The target is a YCII-related domain-containing protein from Negativicutes.

Target sequence: MFIINQTLKAEKIPAGKGEELFKQHVAWFTKHFEAGNFILVGPYTDKEMAGIMISPAESKEAVEKILQEDVYYADGLADYEVRSFTAGKVAANFAEFAGR

Starting nanobody: EVQLLESGGGEVQPGGSLRLSCAASGFDIIYYTMSWYRQAPGKQREWVSTISIGGRTKYAESVKGRFTISRDNAKNTLYLQMSSLRAEDTAVYYCAKGHYGRTSLGESEEDYDYWGQGTLVTVKP

Structure prediction before any mutation:
Amino acid sequence: MFIINQTLKAEKIPAGKGEELFKQHVAWFTKHFEAGNFILVGPYTDKEMAGIMISPAESKEAVEKILQEDVYYADGLADYEVRSFTAGKVAANFAEFAGR
Amino acid sequence: EVQLLESGGGEVQPGGSLRLSCAASGFDIIYYTMSWYRQAPGKQREWVSTISIGGRTKYAESVKGRFTISRDNAKNTLYLQMSSLRAEDTAVYYCAKGHYGRTSLGESEEDYDYWGQGTLVTVKP
Repeated sequence: MFIINQTLKAEKIPAGKGEELFKQHVAWFTKHFEAGNFILVGPYTDKEMAGIMISPAESKEAVEKILQEDVYYADGLADYEVRSFTAGKVAANFAEFAGR
Repeated sequence: EVQLLESGGGEVQPGGSLRLSCAASGFDIIYYTMSWYRQAPGKQREWVSTISIGGRTKYAESVKGRFTISRDNAKNTLYLQMSSLRAEDTAVYYCAKGHYGRTSLGESEEDYDYWGQGTLVTVKP
């Protein structure tokens, strides 16, 4: 399993482009969520311009290919911290917390 | 194109209740901080309530305990449930959309980049 912590570099976002780029970013993670490449996506509530994704991808290289499709990636508009982990326990009712 | 369309305003007796709706299009409200503001005749627009991305809420002291902000992500709609209405609640009510990426419970108008047209609430004497 992989966890991706993403932080936007707000100072690098071109003036007047913020909403357009964010819309493309949302479309990107939505596509991958629907494809099963992300199993959790959400913004941080205590850190501005930041969010988390969890991926069941088989390798860090597979995660990197997914990240390369994000509109923020090619121009270095975000930092991506990728960590590998094992899902040691998963609550049977985890889906009840969607939107929390 | 971002649009915010308020509805649900009208005339009500003191102590009455109304629910305001703000239908959003052109963006998904789940990813933004959203707020209600109001403007009474001859007064400056004032903050009423905010709901953050994570669903945390905050209220102006003058409405705390009487008003409830909420949203329905499936309908892409923000709500303001108003109860125990008073004459001083008479105003045009506006919904507002925060800037992308912001998670704080902003109370300043500069925290919001799009505004609705407003819906009039009149509390009769």

All structures and binding outcomes here come from computation, not measurement.

## Candidate 1

Problem: The nanobody's Tyr100 lies against target Gly18, Glu19, Phe22 and Met49, and its Gly101 shares a backbone hydrogen bond with that methionine. What does Y100F/G101P do in CDR3?

Solution: Predicted affinity rises, and this becomes the template for further changes. Phe100 meets target Leu8 and Phe22, and Pro101 rests on target Met49. Better nonpolar packing may outweigh the hydrogen bonds lost.

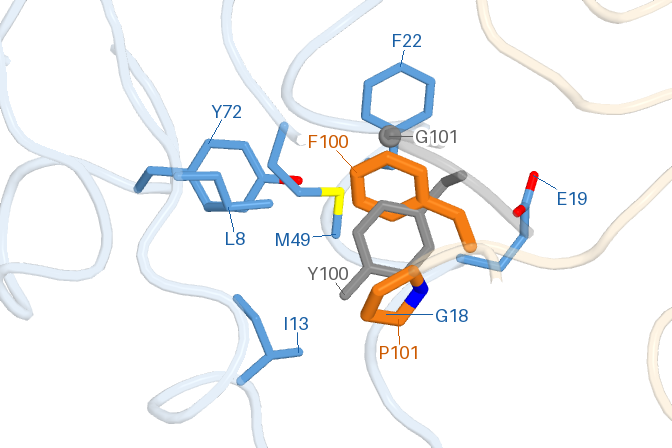
Y100F/G101P near target Leu8, Phe22 and Met49, with old side chains gray, new ones orange and target residues blue. Throughout, dashed lines are the polar contacts of just the one model drawn; a bond that most other predictions lack is treated as absent in the text.

## Candidate 2

Problem: Binder His99 grazes target Glu19, to which Phe100 makes a backbone hydrogen bond. How does H99R/F100P fare?

Solution: It ranks lower. Arg99 forms a salt bridge with target Glu19, but binder Tyr32 and Lys97 lose their bonds to it. The backbone bond also goes, perhaps because proline has no amide hydrogen.

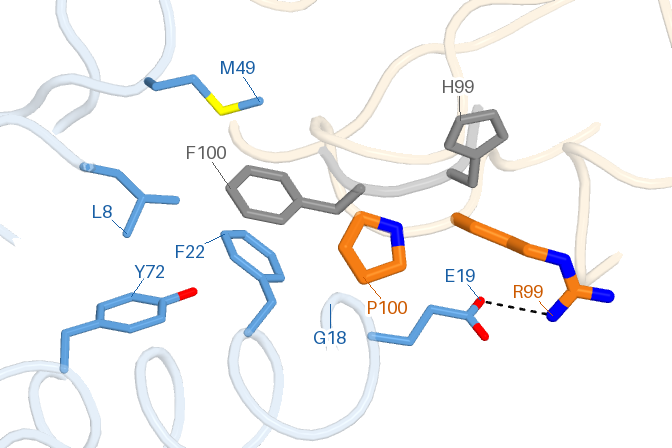
H99R/F100P beside target Glu19 and Phe22.

## Candidate 3

Problem: Binder Ile30 contacts target Pro43, Ile53 and Gly54 skim the target's Thr45 loop, and Asp113 sits near the like-charged target Glu19. What follows from I30T/I53L/G54A/D113T?

Solution: Predicted binding is reduced. Thr30 keeps target Pro43 and Ala54 gains Thr45, but binder Tyr32 loses its hydrogen bond to target Glu19. That loss, or a more polar position 30, may outweigh the relief of repulsion.

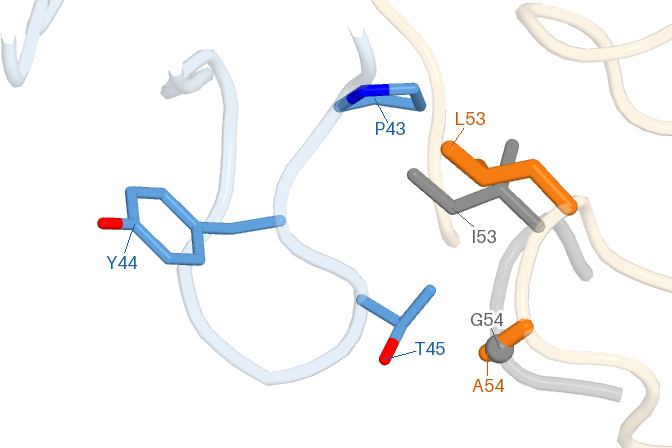
I53L/G54A along target Pro43, Tyr44 and Thr45.

## Candidate 4

Problem: Binder Ser52 and His99 make little or no contact, while Phe100 and Pro101 cover target Leu8, Phe22 and Met49. Where does S52K/H99A/F100Y/P101W rank?

Solution: It ranks lower than the template. Trp101 reaches widely, even to target His25 and Tyr72, but the nanobody shifts and its Ile30 and Tyr31 leave target Pro43. Accommodating the large ring may cost CDR1 its grip.

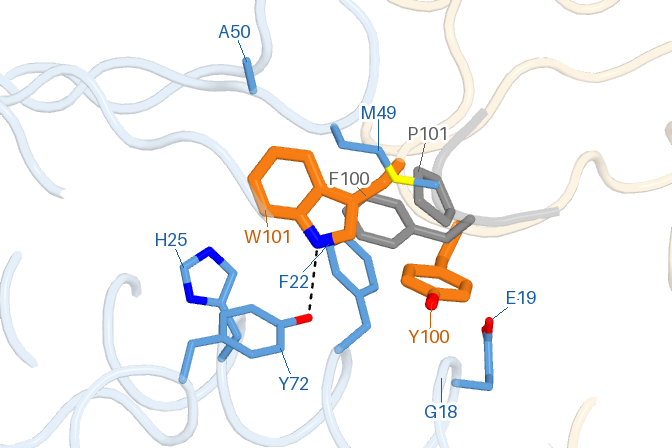
F100Y/P101W near target Phe22, His25 and Tyr72, with the old binder laid onto the new pose.

## Candidate 5

Problem: Binder Arg102 pairs with target Glu48, Gly54 brushes target Thr45, Phe100 meets target Leu8 and Phe22, and Ser108 has no steady partner. What about G54S/F100Y/R102L/S108E?

Solution: Predicted binding is essentially unchanged, and the template stays. Tyr100 keeps the ring's partners, Ser54 settles against target Thr45, and the salt bridge disappears. That bridge seems dispensable, or other gains offset it.

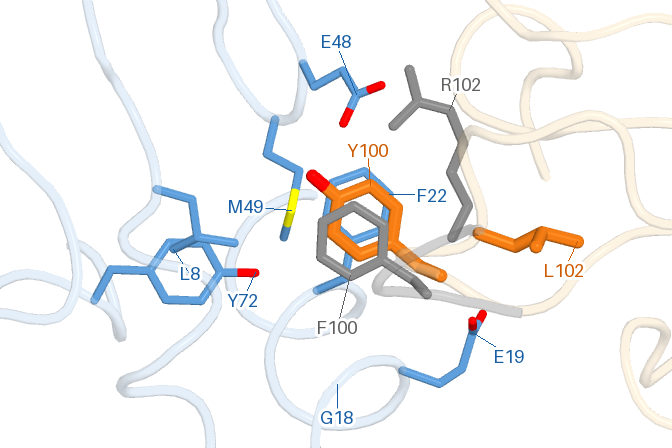
F100Y/R102L with target Leu8, Phe22 and Glu48.

## Candidate 6

Problem: Binder Tyr31 contacts target Phe22, Phe29 and Pro43, Gly54 lies near target Thr45, and Phe100 and Pro101 cover the target's Leu8, Phe22 and Met49. What happens with Y31T/G54T/F100T/P101T?

Solution: Predicted affinity falls sharply, and the nanobody cannot be placed reliably. Small, polar threonines probably cannot replace rings on these nonpolar surfaces.

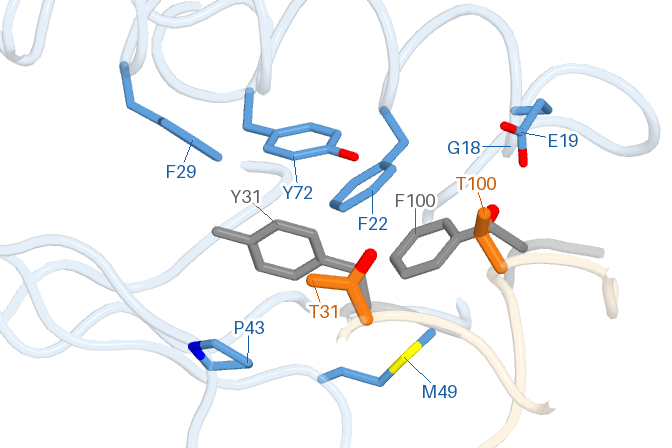
Y31T/F100T laid onto the earlier pose, near target Phe22, Phe29 and Pro43.

## Candidate 7

Problem: Binder Ile30 and Tyr31 share target Pro43, His99 grazes target Glu19, and Arg102 pairs with target Glu48. How does I30V/Y31F/H99R/R102E compare?

Solution: Predicted binding is improved, making this the template. Val30 retains target Pro43, and Phe31 covers target Phe29, Val41, Gly42 and Pro43. Arg99 replaces binder Lys97 in bridging to target Glu19, while Glu102 has no steady partner. The ring's fit along the strand may help, though no change is tested alone.

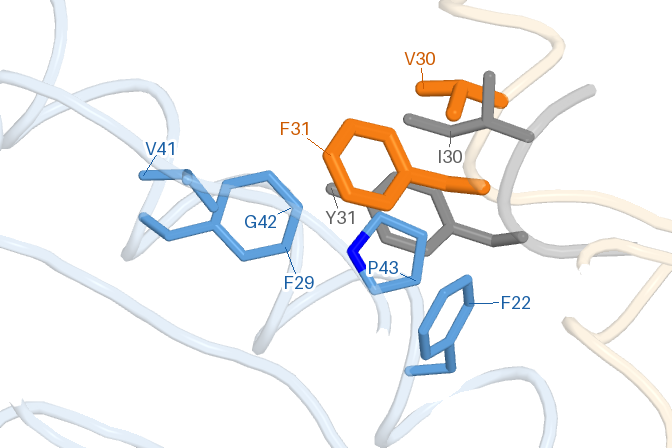
I30V/Y31F against target Phe29, Val41, Gly42 and Pro43.

## Candidate 8

Problem: Binder Phe31 now lies along the target's Val41 to Pro43 strand, and Asp113 remains near target Glu19. What does F31P/D113H do?

Solution: The pair is predicted to be very harmful, leaving no trustworthy model of the complex. Losing the ring is a plausible cause, and proline may also distort CDR1.

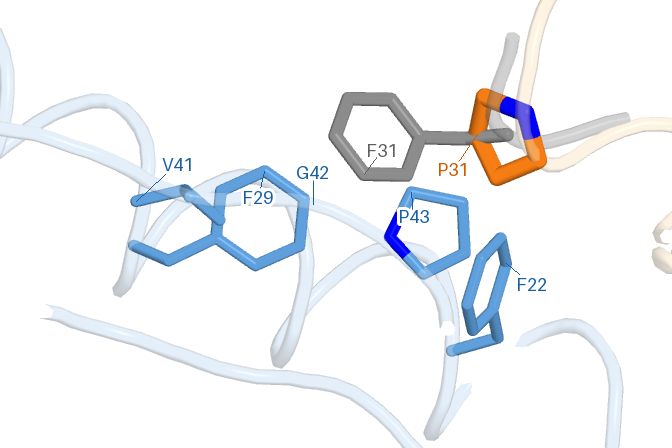
F31P laid onto the earlier pose, beside target Phe29 and Pro43.

## Candidate 9

Problem: Binder Phe31 covers the same strand, Tyr32 and Pro101 contact target Phe22, and Gly54 skims target Thr45. What comes of F31L/Y32S/G54L/P101I?

Solution: Predicted affinity decreases greatly. With the placement uncertain, there are no contacts to interpret, but aliphatic bulk may be a poor substitute for the CDR1 rings.

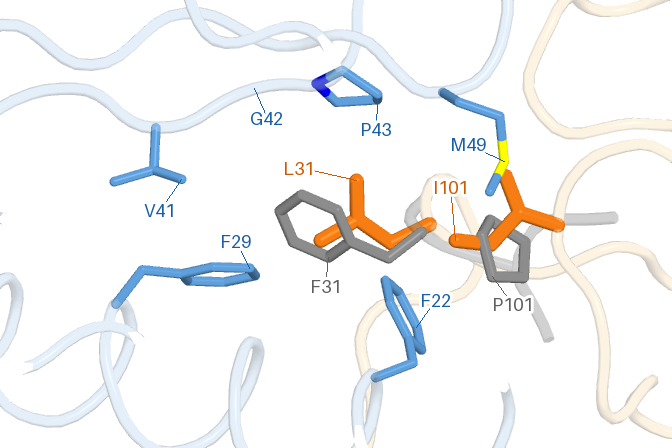
F31L/P101I laid onto the earlier pose, near target Phe22, Phe29 and Met49.

## Candidate 10

Problem: Binder Phe31 meets target Phe29, Tyr32 and Phe100 share target Phe22, and Arg99 pairs with target Glu19. Where does F31Y/Y32R/R99K/F100R land?

Solution: It ranks far lower, without a dependable binding arrangement. Since earlier templates tolerate Tyr31, suspicion falls more on the arginines, which replace rings beside a nonpolar surface.

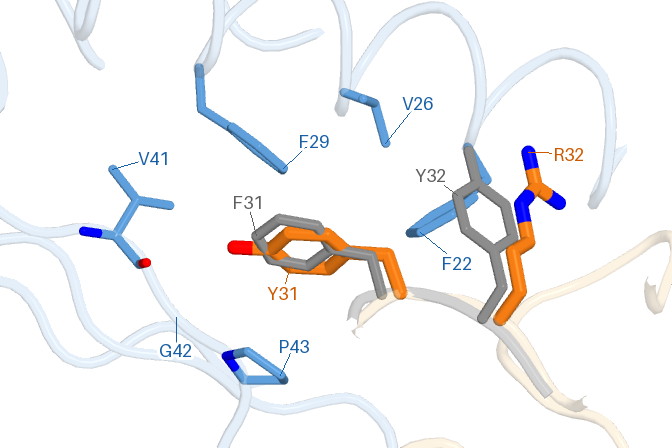
F31Y/Y32R near target Phe22, Val26 and Phe29.

## Candidate 11

Problem: Binder Phe31 covers target Phe29 and the strand, Gly54 brushes target Thr45, and Phe100 and Pro101 share target Phe22. What does F31W/G54Q/F100P/P101Y bring?

Solution: Predicted affinity increases, and this candidate becomes the template. Trp31 keeps the same partners, and Gln54 rests on target Thr45. Pro100 lies against the target's helical Glu19, Phe22 and Lys23, while Tyr101 reaches target Leu8, Ile13, Gly18, Phe22 and Met49. Pro100 may suit this setting better than candidate 2 because its neighbor now supplies the aromatic ring.

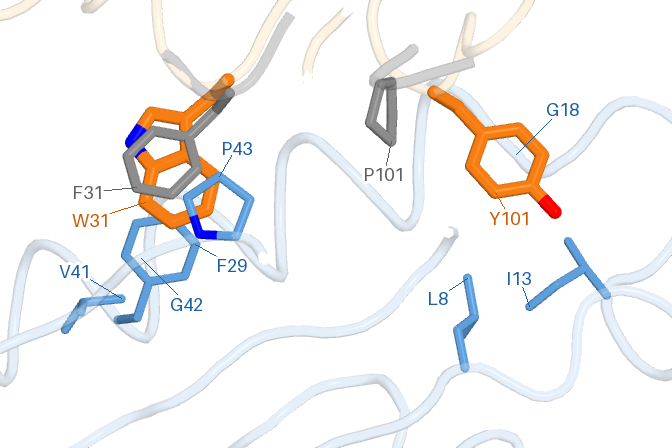
F31W/P101Y with target Leu8, Ile13, Phe29 and Pro43.

## Candidate 12

Problem: Binder Gln54 contacts target Thr45, and Tyr101 fills the pocket around target Leu8 and Ile13. Does Q54T/Y101F matter?

Solution: Predicted binding is reduced. Both new residues keep the same partners, so the contacts do not explain the result.

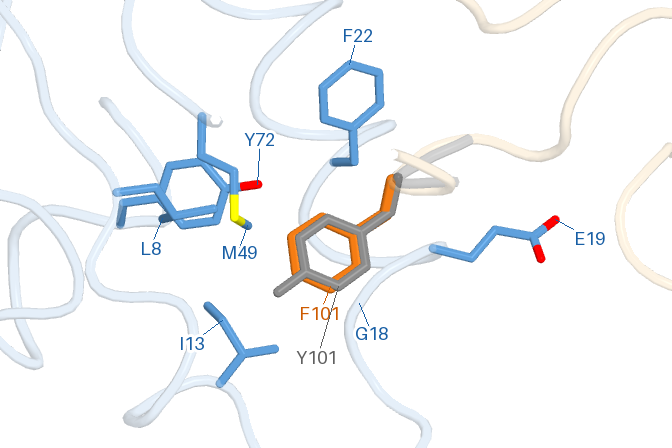
Y101F among target Leu8, Ile13, Phe22 and Met49.

## Candidate 13

Problem: Binder Tyr32, Pro100 and Tyr101 surround target Phe22, while Arg99 now only grazes target Glu19. How does Y32F/R99E/P100A/Y101R fare?

Solution: Predicted affinity falls steeply. Phe32 disengages, Ala100 keeps only target Phe22, and Arg101 only target Gly18. Glu99 presses against target Glu19, probably adding repulsion to the lost packing.

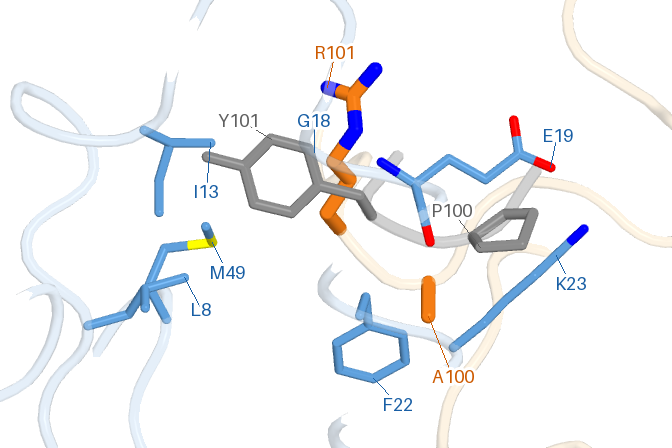
P100A/Y101R near target Gly18, Phe22 and Lys23.

## Candidate 14

Problem: With binder Gln54 on target Thr45 and Tyr101 in the target's Leu8 pocket, what does Q54K/Y101R do?

Solution: It ranks much lower. Lys54 gains a salt bridge to target Glu48, but Arg101 misses target Leu8 and Ile13. A charged group likely suits this greasy pocket poorly.

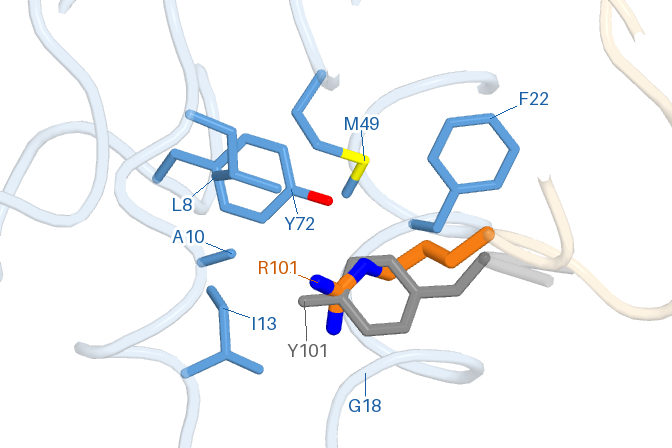
Y101R with target Leu8, Ile13 and Phe22.

## Candidate 15

Problem: Binder Ile53 contacts target Pro43, Arg56 pairs with target Glu48, and Tyr101 and Thr103 share target Met49. What about I53V/R56L/Y101R/T103S?

Solution: The set is predicted to be harmful. Val53 keeps its contact, Leu56 loses the bridge, and Ser103 only skims target Met49. Arg101 reaches target Leu8 but not Ile13, again suggesting an imperfect replacement for the ring.

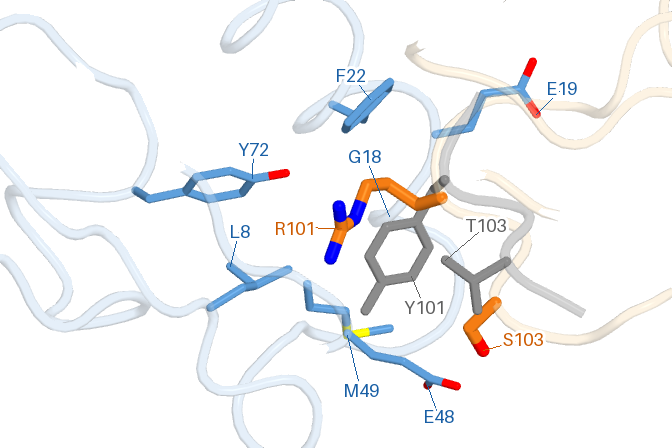
Y101R/T103S near target Leu8, Glu48 and Met49.

## Candidate 16

Problem: Binder Arg99 brushes target Glu19, and Pro100 rests on target Glu19, Phe22 and Lys23. What follows from R99D/P100Y?

Solution: Predicted binding is greatly reduced. Asp99 crowds target Glu19, Tyr100 misses target Lys23, and binder Tyr101 loses target Ile13. Charge repulsion and competition between adjacent rings may both contribute.

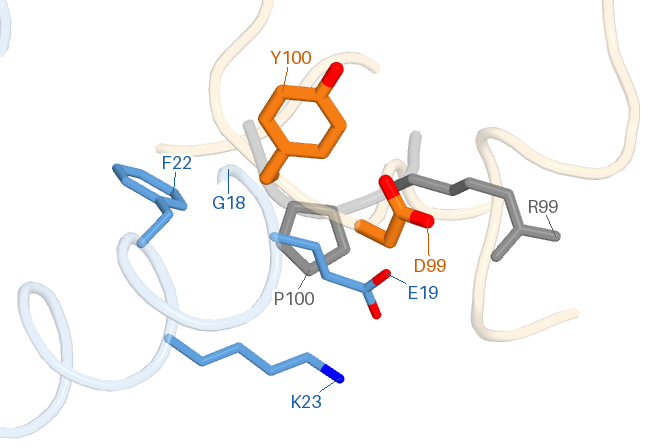
R99D/P100Y beside target Glu19, Phe22 and Lys23.

## Candidate 17

Problem: Binder Trp31 covers the target strand, Gln54 meets target Thr45, and Pro100 and Tyr101 flank target Phe22. How does W31Y/Q54G/P100Y/Y101W compare?

Solution: Predicted affinity decreases sharply. Tyr31 hydrogen bonds to the backbone of target Val41, but the changed residues give up target Ile13, Lys23 and Gly42 and loosen on Thr45. The new bond apparently cannot repay that packing.

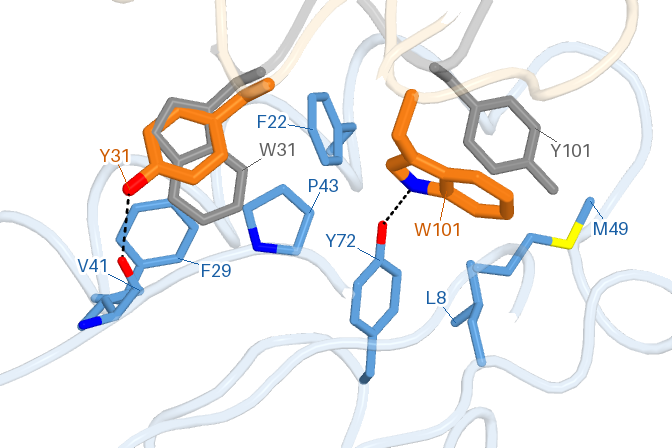
W31Y/Y101W with target Leu8, Phe22, Phe29 and Val41.

## Candidate 18

Problem: Binder Gln54 touches target Thr45, Pro100 the helix and Tyr101 the pocket, while Ser104 has no steady partner. Where does Q54S/P100F/Y101W/S104G rank?

Solution: This candidate ranks lower. Phe100 takes over target Leu8, Gly18 and Met49, leaving Trp101 just grazing target Glu19, and binder Ile53 leaves target Pro43. The pocket seems to hold only one ring well.

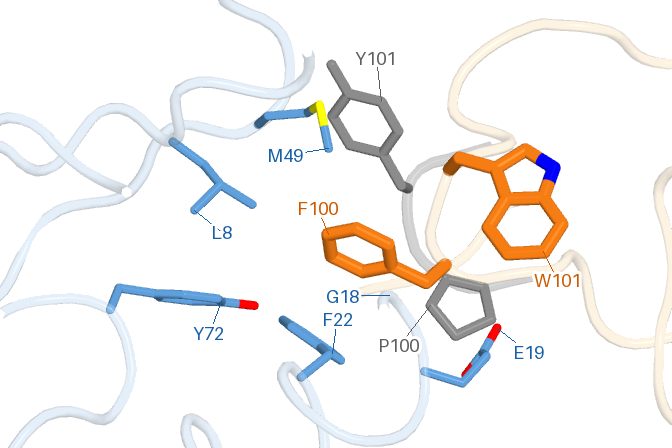
P100F/Y101W near target Leu8, Glu19 and Phe22, with the old binder laid onto the new pose.

## What the predictions favor

The best design is candidate 11, which ranks far higher than the start and carries I30V/Y31W/G54Q/H99R/Y100P/G101Y/R102E.

Final sequence: EVQLLESGGGEVQPGGSLRLSCAASGFDIVWYTMSWYRQAPGKQREWVSTISIQGRTKYAESVKGRFTISRDNAKNTLYLQMSSLRAEDTAVYYCAKGRPYETSLGESEEDYDYWGQGTLVTVKP

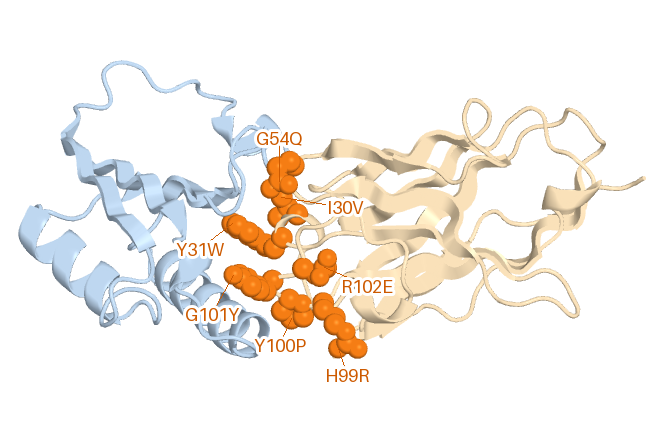
The final complex, with the target pale blue, the binder pale orange and side chains that differ from the start as orange spheres.

The predictions favor aromatic anchors in CDR1 and CDR3, although changes always come in groups, so individual roles are inferred. Binder position 31 suits a broad ring, here tryptophan, over target Phe29 and the Val41 to Pro43 strand. The best CDR3 puts Tyr101 among target Leu8, Ile13, Phe22 and Met49, with a compact Pro100 against the helix.

In support, nonpolar Val30 and Ile53 of the binder hold target Pro43, Tyr32 meets target Phe22, Gln54 rests on target Thr45, and Arg56 pairs with target Glu48.

The predictions disfavor nonaromatic residues at binder position 31, acids at 99 beside target Glu19, arginine or tryptophan at 101, and aromatic rings at both 100 and 101. An added salt bridge or hydrogen bond does not appear to make up for a poorly seated anchor.